# Nanobody mutations against a DF family (seleno)protein

The target is a DF family (seleno)protein from Actinomycetes, possibly a single domain of it.

Target sequence: MLIQVVYFEGCPNWQITHRRLLTALEATGHAGVTVDLVAVGSPEAAAAAGFAGSPTVLVDGRDLFPDAAPVTELACRVYRSPQGLSGSPSPEVLVAALNDLPTAV

Starting nanobody, numbered sequentially along the chain: QVQLVESGGGLVQPGGSLRLSCAASGFTFSDYYFNWYRQVPGQGLEWVTSIHTDGNTYYADSVKGRFTVSRDNPKSTVSLQMNSLKPEDTGVYYCMANSLTDLGEEHWGQGTQVTVSS

This is the structural model for those sequences.
Amino acid sequence: MLIQVVYFEGCPNWQITHRRLLTALEATGHAGVTVDLVAVGSPEAAAAAGFAGSPTVLVDGRDLFPDAAPVTELACRVYRSPQGLSGSPSPEVLVAALNDLPTAV
Amino acid sequence: QVQLVESGGGLVQPGGSLRLSCAASGFTFSDYYFNWYRQVPGQGLEWVTSIHTDGNTYYADSVKGRFTVSRDNPKSTVSLQMNSLKPEDTGVYYCMANSLTDLGEEHWGQGTQVTVSS
């Protein structure tokens, strides 16, 4: 299982997302799964990396939250949570999404 | 109590200018990076600009060269100078603050309306 956080340096929400993701991975039985940080600096790099706004969380190259439209502009992403809109997935949303993944063999 | 208050919105003609202000209180201002978002009618929430703790600035392509974000740490304010305004800049502008030292803390203002219309 390959997990990536694709980000744009102008949107620092990826840092909090990365922390939440590491905690959620441990809580969902994915401890020891590595998370790659992928910076994008151009629309071309964003398109090649599967970017949908910063931060984007990919699991084996697929967006963990697939309702997002592809975004080639370097921009901050808005996430939906039970508490409203946010610049990062909530810990609860991350845990729920990771629990729907197959356990590593 | 953490509070962000936006001000400076209004009605302006195309090609005009506005300066938005975001007054911050209840936290150590210099530890926070700030974002401006706008709610565009029918399009949802759109990122506009960011200013980091080190003063570096970043802009959405649609506003580059027209908007300038700045921060005044002693006055605990963030400002957004908006020049050459277009009808598509119409929306509610929100200031948002975030910090790595306050894990998971996002603070949003209540917004200020900007209307660009003849």

All structures and outcomes here are computed predictions, not measurements.

## CDR2 and the target's F8–P12 stretch

Imagine a candidate that differs from the starting design, our first reference, only by H52W. The binder's H52 lies against the target's G10 and P12 and hydrogen-bonds to the G10 backbone. How would affinity compare?

Predicted affinity is lower. No reliable binding pose emerges, perhaps because tryptophan is too bulky to sit so near the target's backbone.

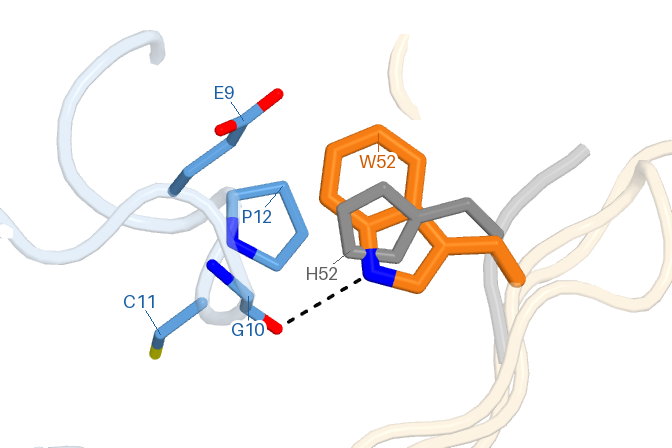
H52W beside target E9–P12, with the old side chain gray, the new one orange and target residues blue. In every panel, a dashed line is a polar contact in that particular model; a bond that most other predictions lack is treated as absent in the text.

The binder's Y58 covers the target's F8, E9 and G10. Is Y58V affinity-enhancing, affinity-reducing or affinity-neutral?

It is predicted to reduce affinity, and the binder's placement becomes uncertain. Valine probably cannot span the surface that a flat ring covers.

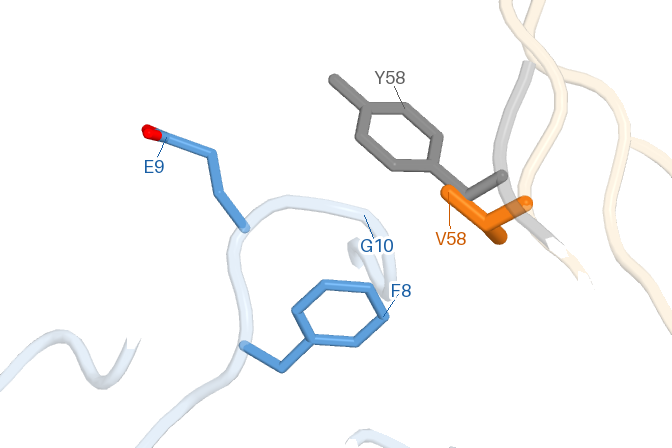
Y58V with target F8, E9 and G10.

True or false: S50I, which replaces a serine hydrogen-bonded to the target's G10 backbone, would boost affinity.

True, as modelled, and this candidate becomes the reference. I50 meets G10 and P12, while the binder's L100 gains contact with P12 and its W108 with the target's L85, including a backbone hydrogen bond. Nonpolar contact here seems to outweigh serine's lost bond.

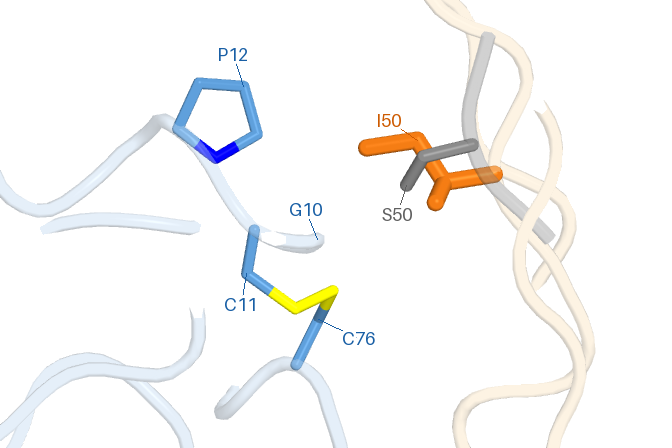
S50I with target G10, C11, P12 and C76.

What happens with Y33F and Y58R together? The binder's Y33, in CDR1, touches the target's P12 and hydrogen-bonds to N13, while Y58 covers F8–G10.

Predicted binding deteriorates. F33 touches P12 and N13 but has no hydroxyl to bond with, and R58 keeps only F8. Either loss could be responsible.

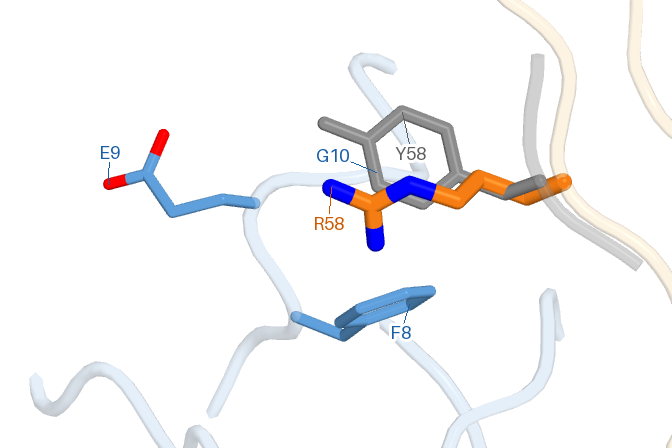
Y58R with target F8, E9 and G10.

## CDR3 and the target's P12–R20 helix

The binder's L100 rests on the target's P12 and Q15, and its backbone hydrogen-bonds to R19. How would a candidate with only L100F compare with the reference?

Its computed affinity is lower. F100 retains only P12, suggesting that a rigid ring fits poorly along this part of the helix.

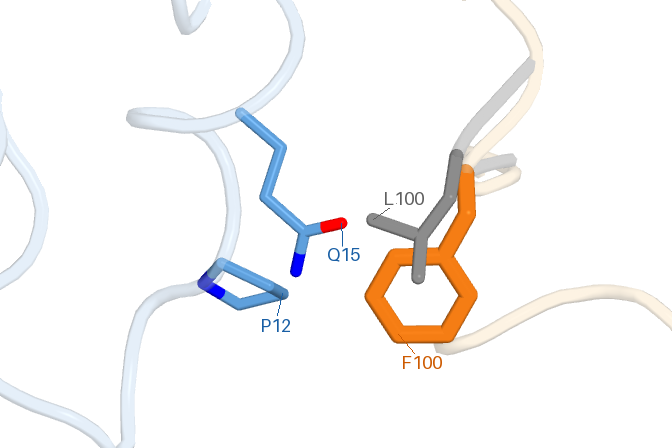
L100F with target P12 and Q15.

How would you categorise L100I, which reshapes that same leucine beside P12, Q15 and R19?

It is predicted to be neutral, so the reference stays. I100 has no persistent contact and I50 loses P12, but the binder's L103 picks up the target's I16. That may compensate, and leucine's particular contacts appear dispensable.

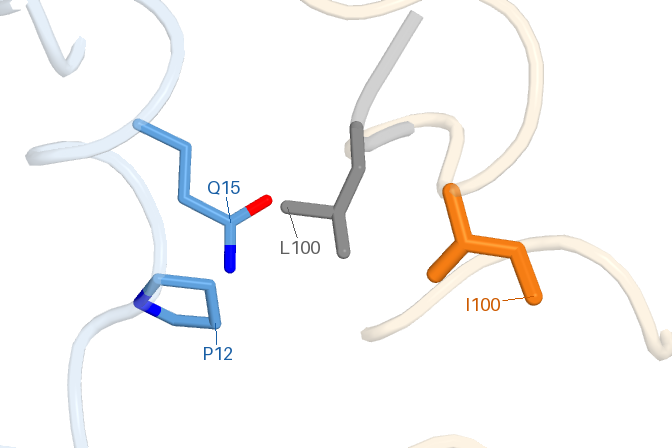
L100I with target P12 and Q15.

True or false: N98F with L103D would raise affinity. The binder's N98 hydrogen-bonds to the target's N13, and L103 has no stable partner in the reference.

True in the prediction, and both mutations are carried forward. F98 lies against P12 and N13, and the D103 backbone hydrogen-bonds to the target's R20, although I50 loses its hold on P12. A ring suits proline's nonpolar face, and an acid may suit the nearby arginines, but this candidate cannot separate the effects.

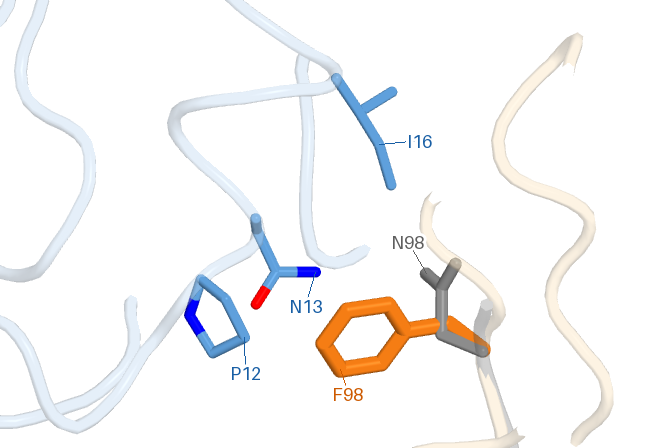
N98F with target P12, N13 and I16.

What does F98L do to binding, given that F98 covers the target's P12 and N13?

Binding probably stays level, and F98 is retained. L98 touches only P12, I50 regains P12, and W108 loses the target's L85. A nonpolar side chain against the proline may be enough, aromatic or not.

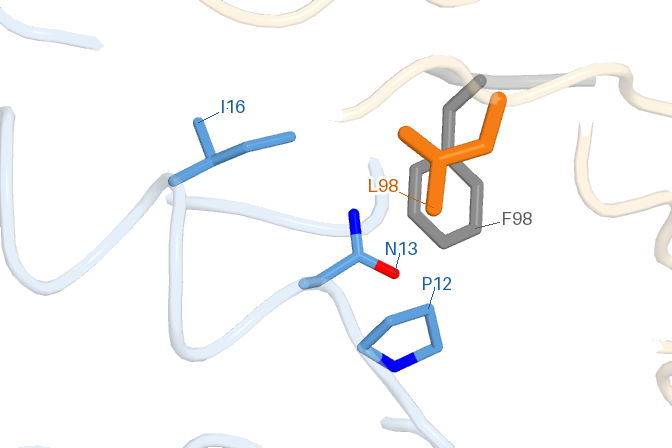
F98L with target P12, N13 and I16.

## Around the target's G10 and S86

Suppose the reference changes only by H52N, replacing the histidine that touches the target's G10 and bonds to its backbone. How would affinity compare?

It is expected to be lower. N52 makes no lasting contact, although the binder's Y58 gains a hydrogen bond to the target's E9. Asparagine can form hydrogen bonds but apparently lacks the reach or shape needed here.

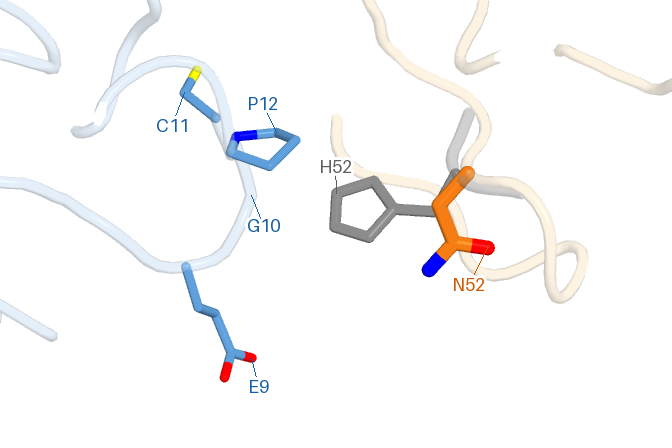
H52N with target E9–P12.

In CDR3, E106 lies against the target's S86 and hydrogen-bonds to it and to the G87 backbone. Does E106I enhance affinity, reduce it or leave it alone?

Predicted affinity falls sharply. I106 still touches S86, but its side chain cannot hydrogen-bond, which probably leaves the target's polar groups unsatisfied.

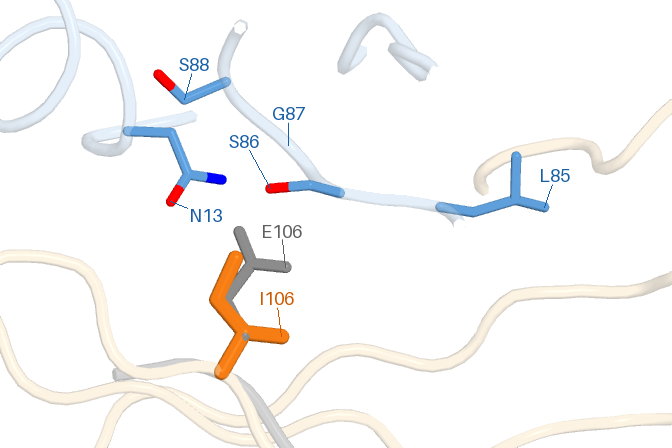
E106I with target N13 and L85–S88.

True or false: I50R would strengthen binding, given that the binder's I50 now only grazes the target's G10 and P12.

False; computed affinity drops steeply, and no dependable pose is found. Light contact need not mean spare room, and this spot probably cannot accommodate a long, charged side chain.

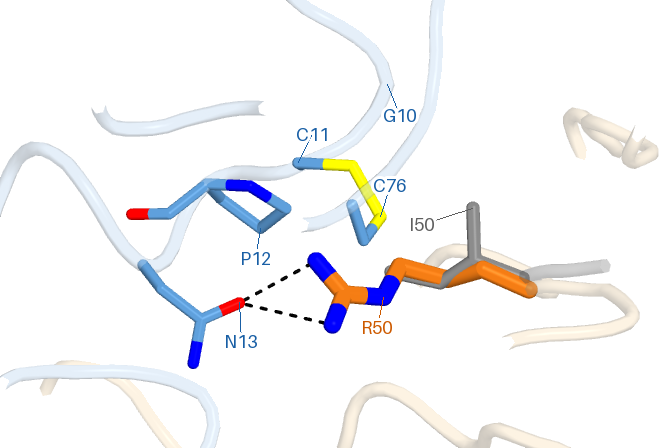
I50R with target G10–N13 and C76.

What happens when E106T shortens the side chain that hydrogen-bonds to the target's S86 and G87?

Predicted binding improves, making this candidate the reference. T106 keeps its contact and hydrogen bond with S86 but gives up G87. In the framework, Y37 gains a hydrogen bond to the target's C76 backbone, while L45 loses the target's L85. Threonine branches like isoleucine yet carries a hydroxyl, so the S86 bond seems to matter and the negative charge seems unnecessary.

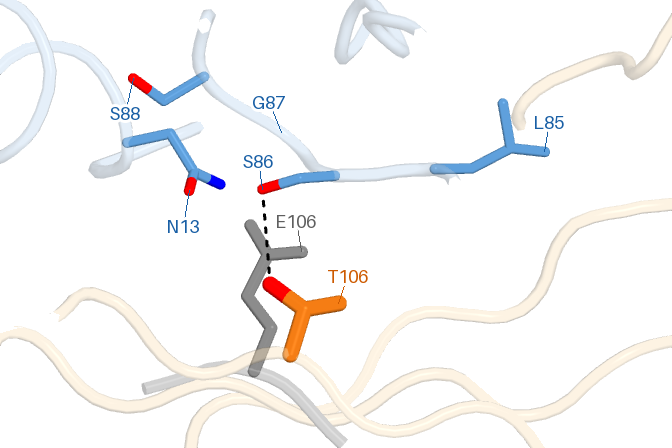
E106T with target N13 and L85–S88.

## Across CDR2 and CDR3

Imagine changing only T101I, at a CDR3 position with no consistent target contact. How would affinity compare?

It is predicted to be comparable, and T101 stays. I101 also finds no steady partner, so its greater hydrophobicity presumably goes unused.

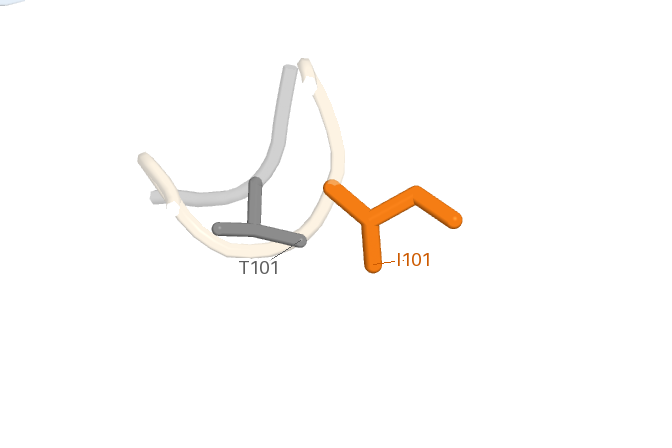
T101I, with no target residue close enough to be drawn.

How would you categorise I50L with F98Y? The binder's I50 brushes the target's G10 and P12, while F98 covers P12 and N13.

The pair is strongly affinity-reducing in the prediction. L50 skims G10–P12 and C76, and Y98 trades P12 for I16 while keeping N13. The binder's Y37 loses its bond to C76, H52 its close fit on G10, and Y58 its contact with E9. The interface may have shifted, but neither mutation can be singled out.

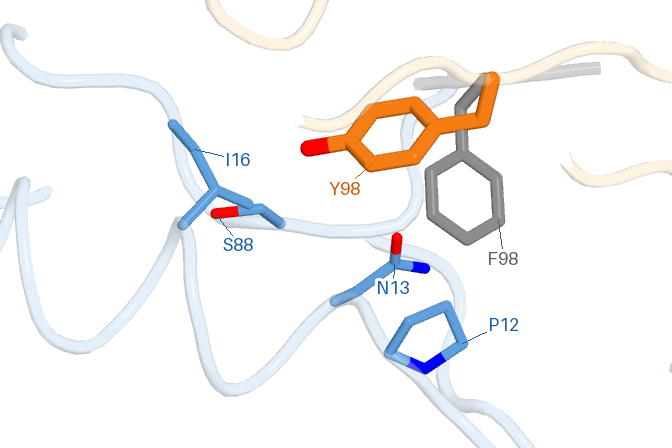
F98Y with target P12, N13, I16 and S88.

True or false: F98N, which restores asparagine in place of the ring against the target's P12 and N13, would boost affinity.

False; modelled affinity falls a long way. N98 only brushes N13 and G87, although the binder's Y33 gains a hydrogen bond to N13. Since D103 is still present, this isolates the value of F98 in this reference. With leucine tolerated earlier, nonpolar cover for P12 is the likely explanation.

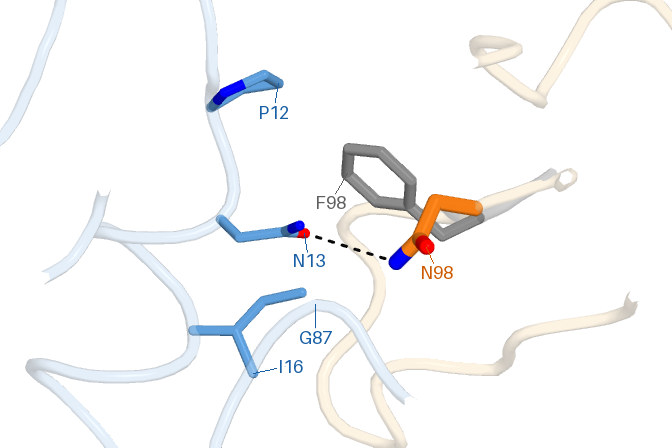
F98N with target P12, N13, I16 and G87.

What follows from T101Y with T106L? The binder's T101 has no regular partner, while T106 touches and hydrogen-bonds to the target's S86.

Predicted binding deteriorates greatly. Y101 stays unengaged, and L106 touches S86 without the bond. The resemblance to E106I points toward position 106, though Y101 may contribute.

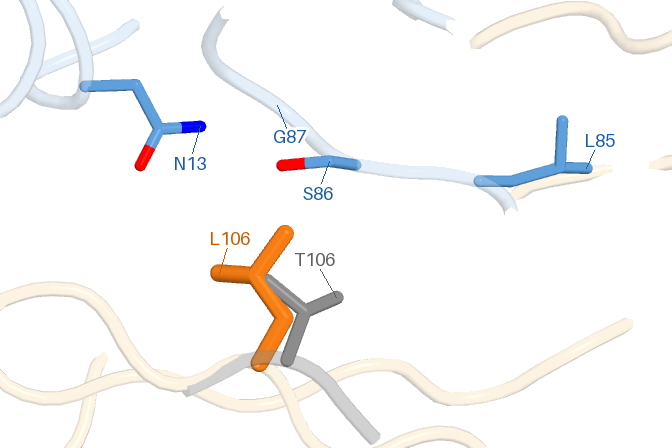
T106L with target N13, L85, S86 and G87.

How would affinity compare if H52K alone replaced the histidine that sits against the target's G10 and bonds to its backbone?

Computed affinity is lower. K52 touches P12 and hydrogen-bonds to the E9 backbone instead. A flexible chain seems a poor substitute for a compact ring seated on G10.

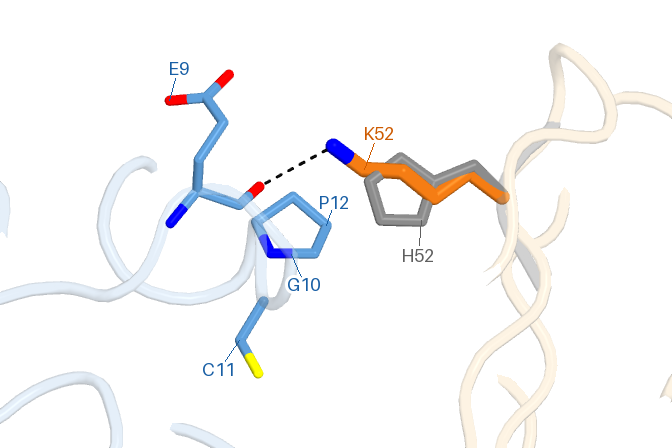
H52K with target E9–P12.

## What this target wants from a binder

The best design carries S50I, N98F, L103D and E106T. It is predicted to bind far better than the start, with a confidently modelled interface.

Final sequence: QVQLVESGGGLVQPGGSLRLSCAASGFTFSDYYFNWYRQVPGQGLEWVTIIHTDGNTYYADSVKGRFTVSRDNPKSTVSLQMNSLKPEDTGVYYCMAFSLTDDGETHWGQGTQVTVSS

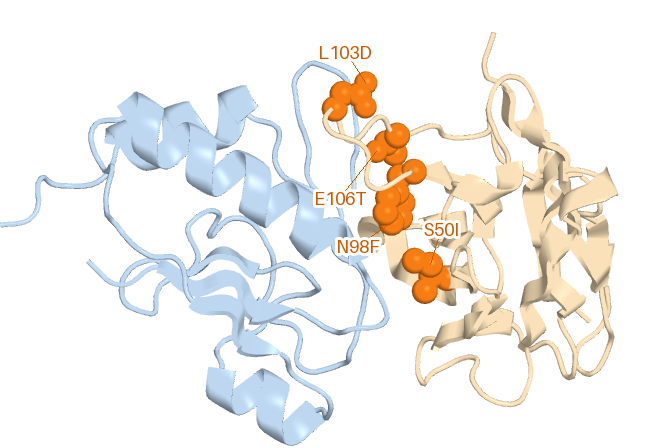
The whole final complex, with the target pale blue, the binder pale orange and side chains that differ from the start as orange spheres.

Against the target's F8–G10 loop, the predictions favor histidine at binder position 52, bonded to the G10 backbone, and tyrosine spread across the loop at 58. Around P12 they favor nonpolar side chains: isoleucine at 50, phenylalanine or leucine at 98, and leucine or isoleucine at 100, alongside Y33. At 106 they favor a hydrogen-bonding partner for S86, with threonine ahead of glutamate.

In the framework, Y37 and W47 meet the target's A75–V78 loop and W108 holds L85, though these positions go untested. D103 bonds to R20 through its backbone, and the value of its side chain remains unresolved.

The predictions argue against tryptophan, asparagine or lysine at 52, valine at 58, arginine at 50, asparagine at 98, phenylalanine at 100 and a purely nonpolar side chain at 106.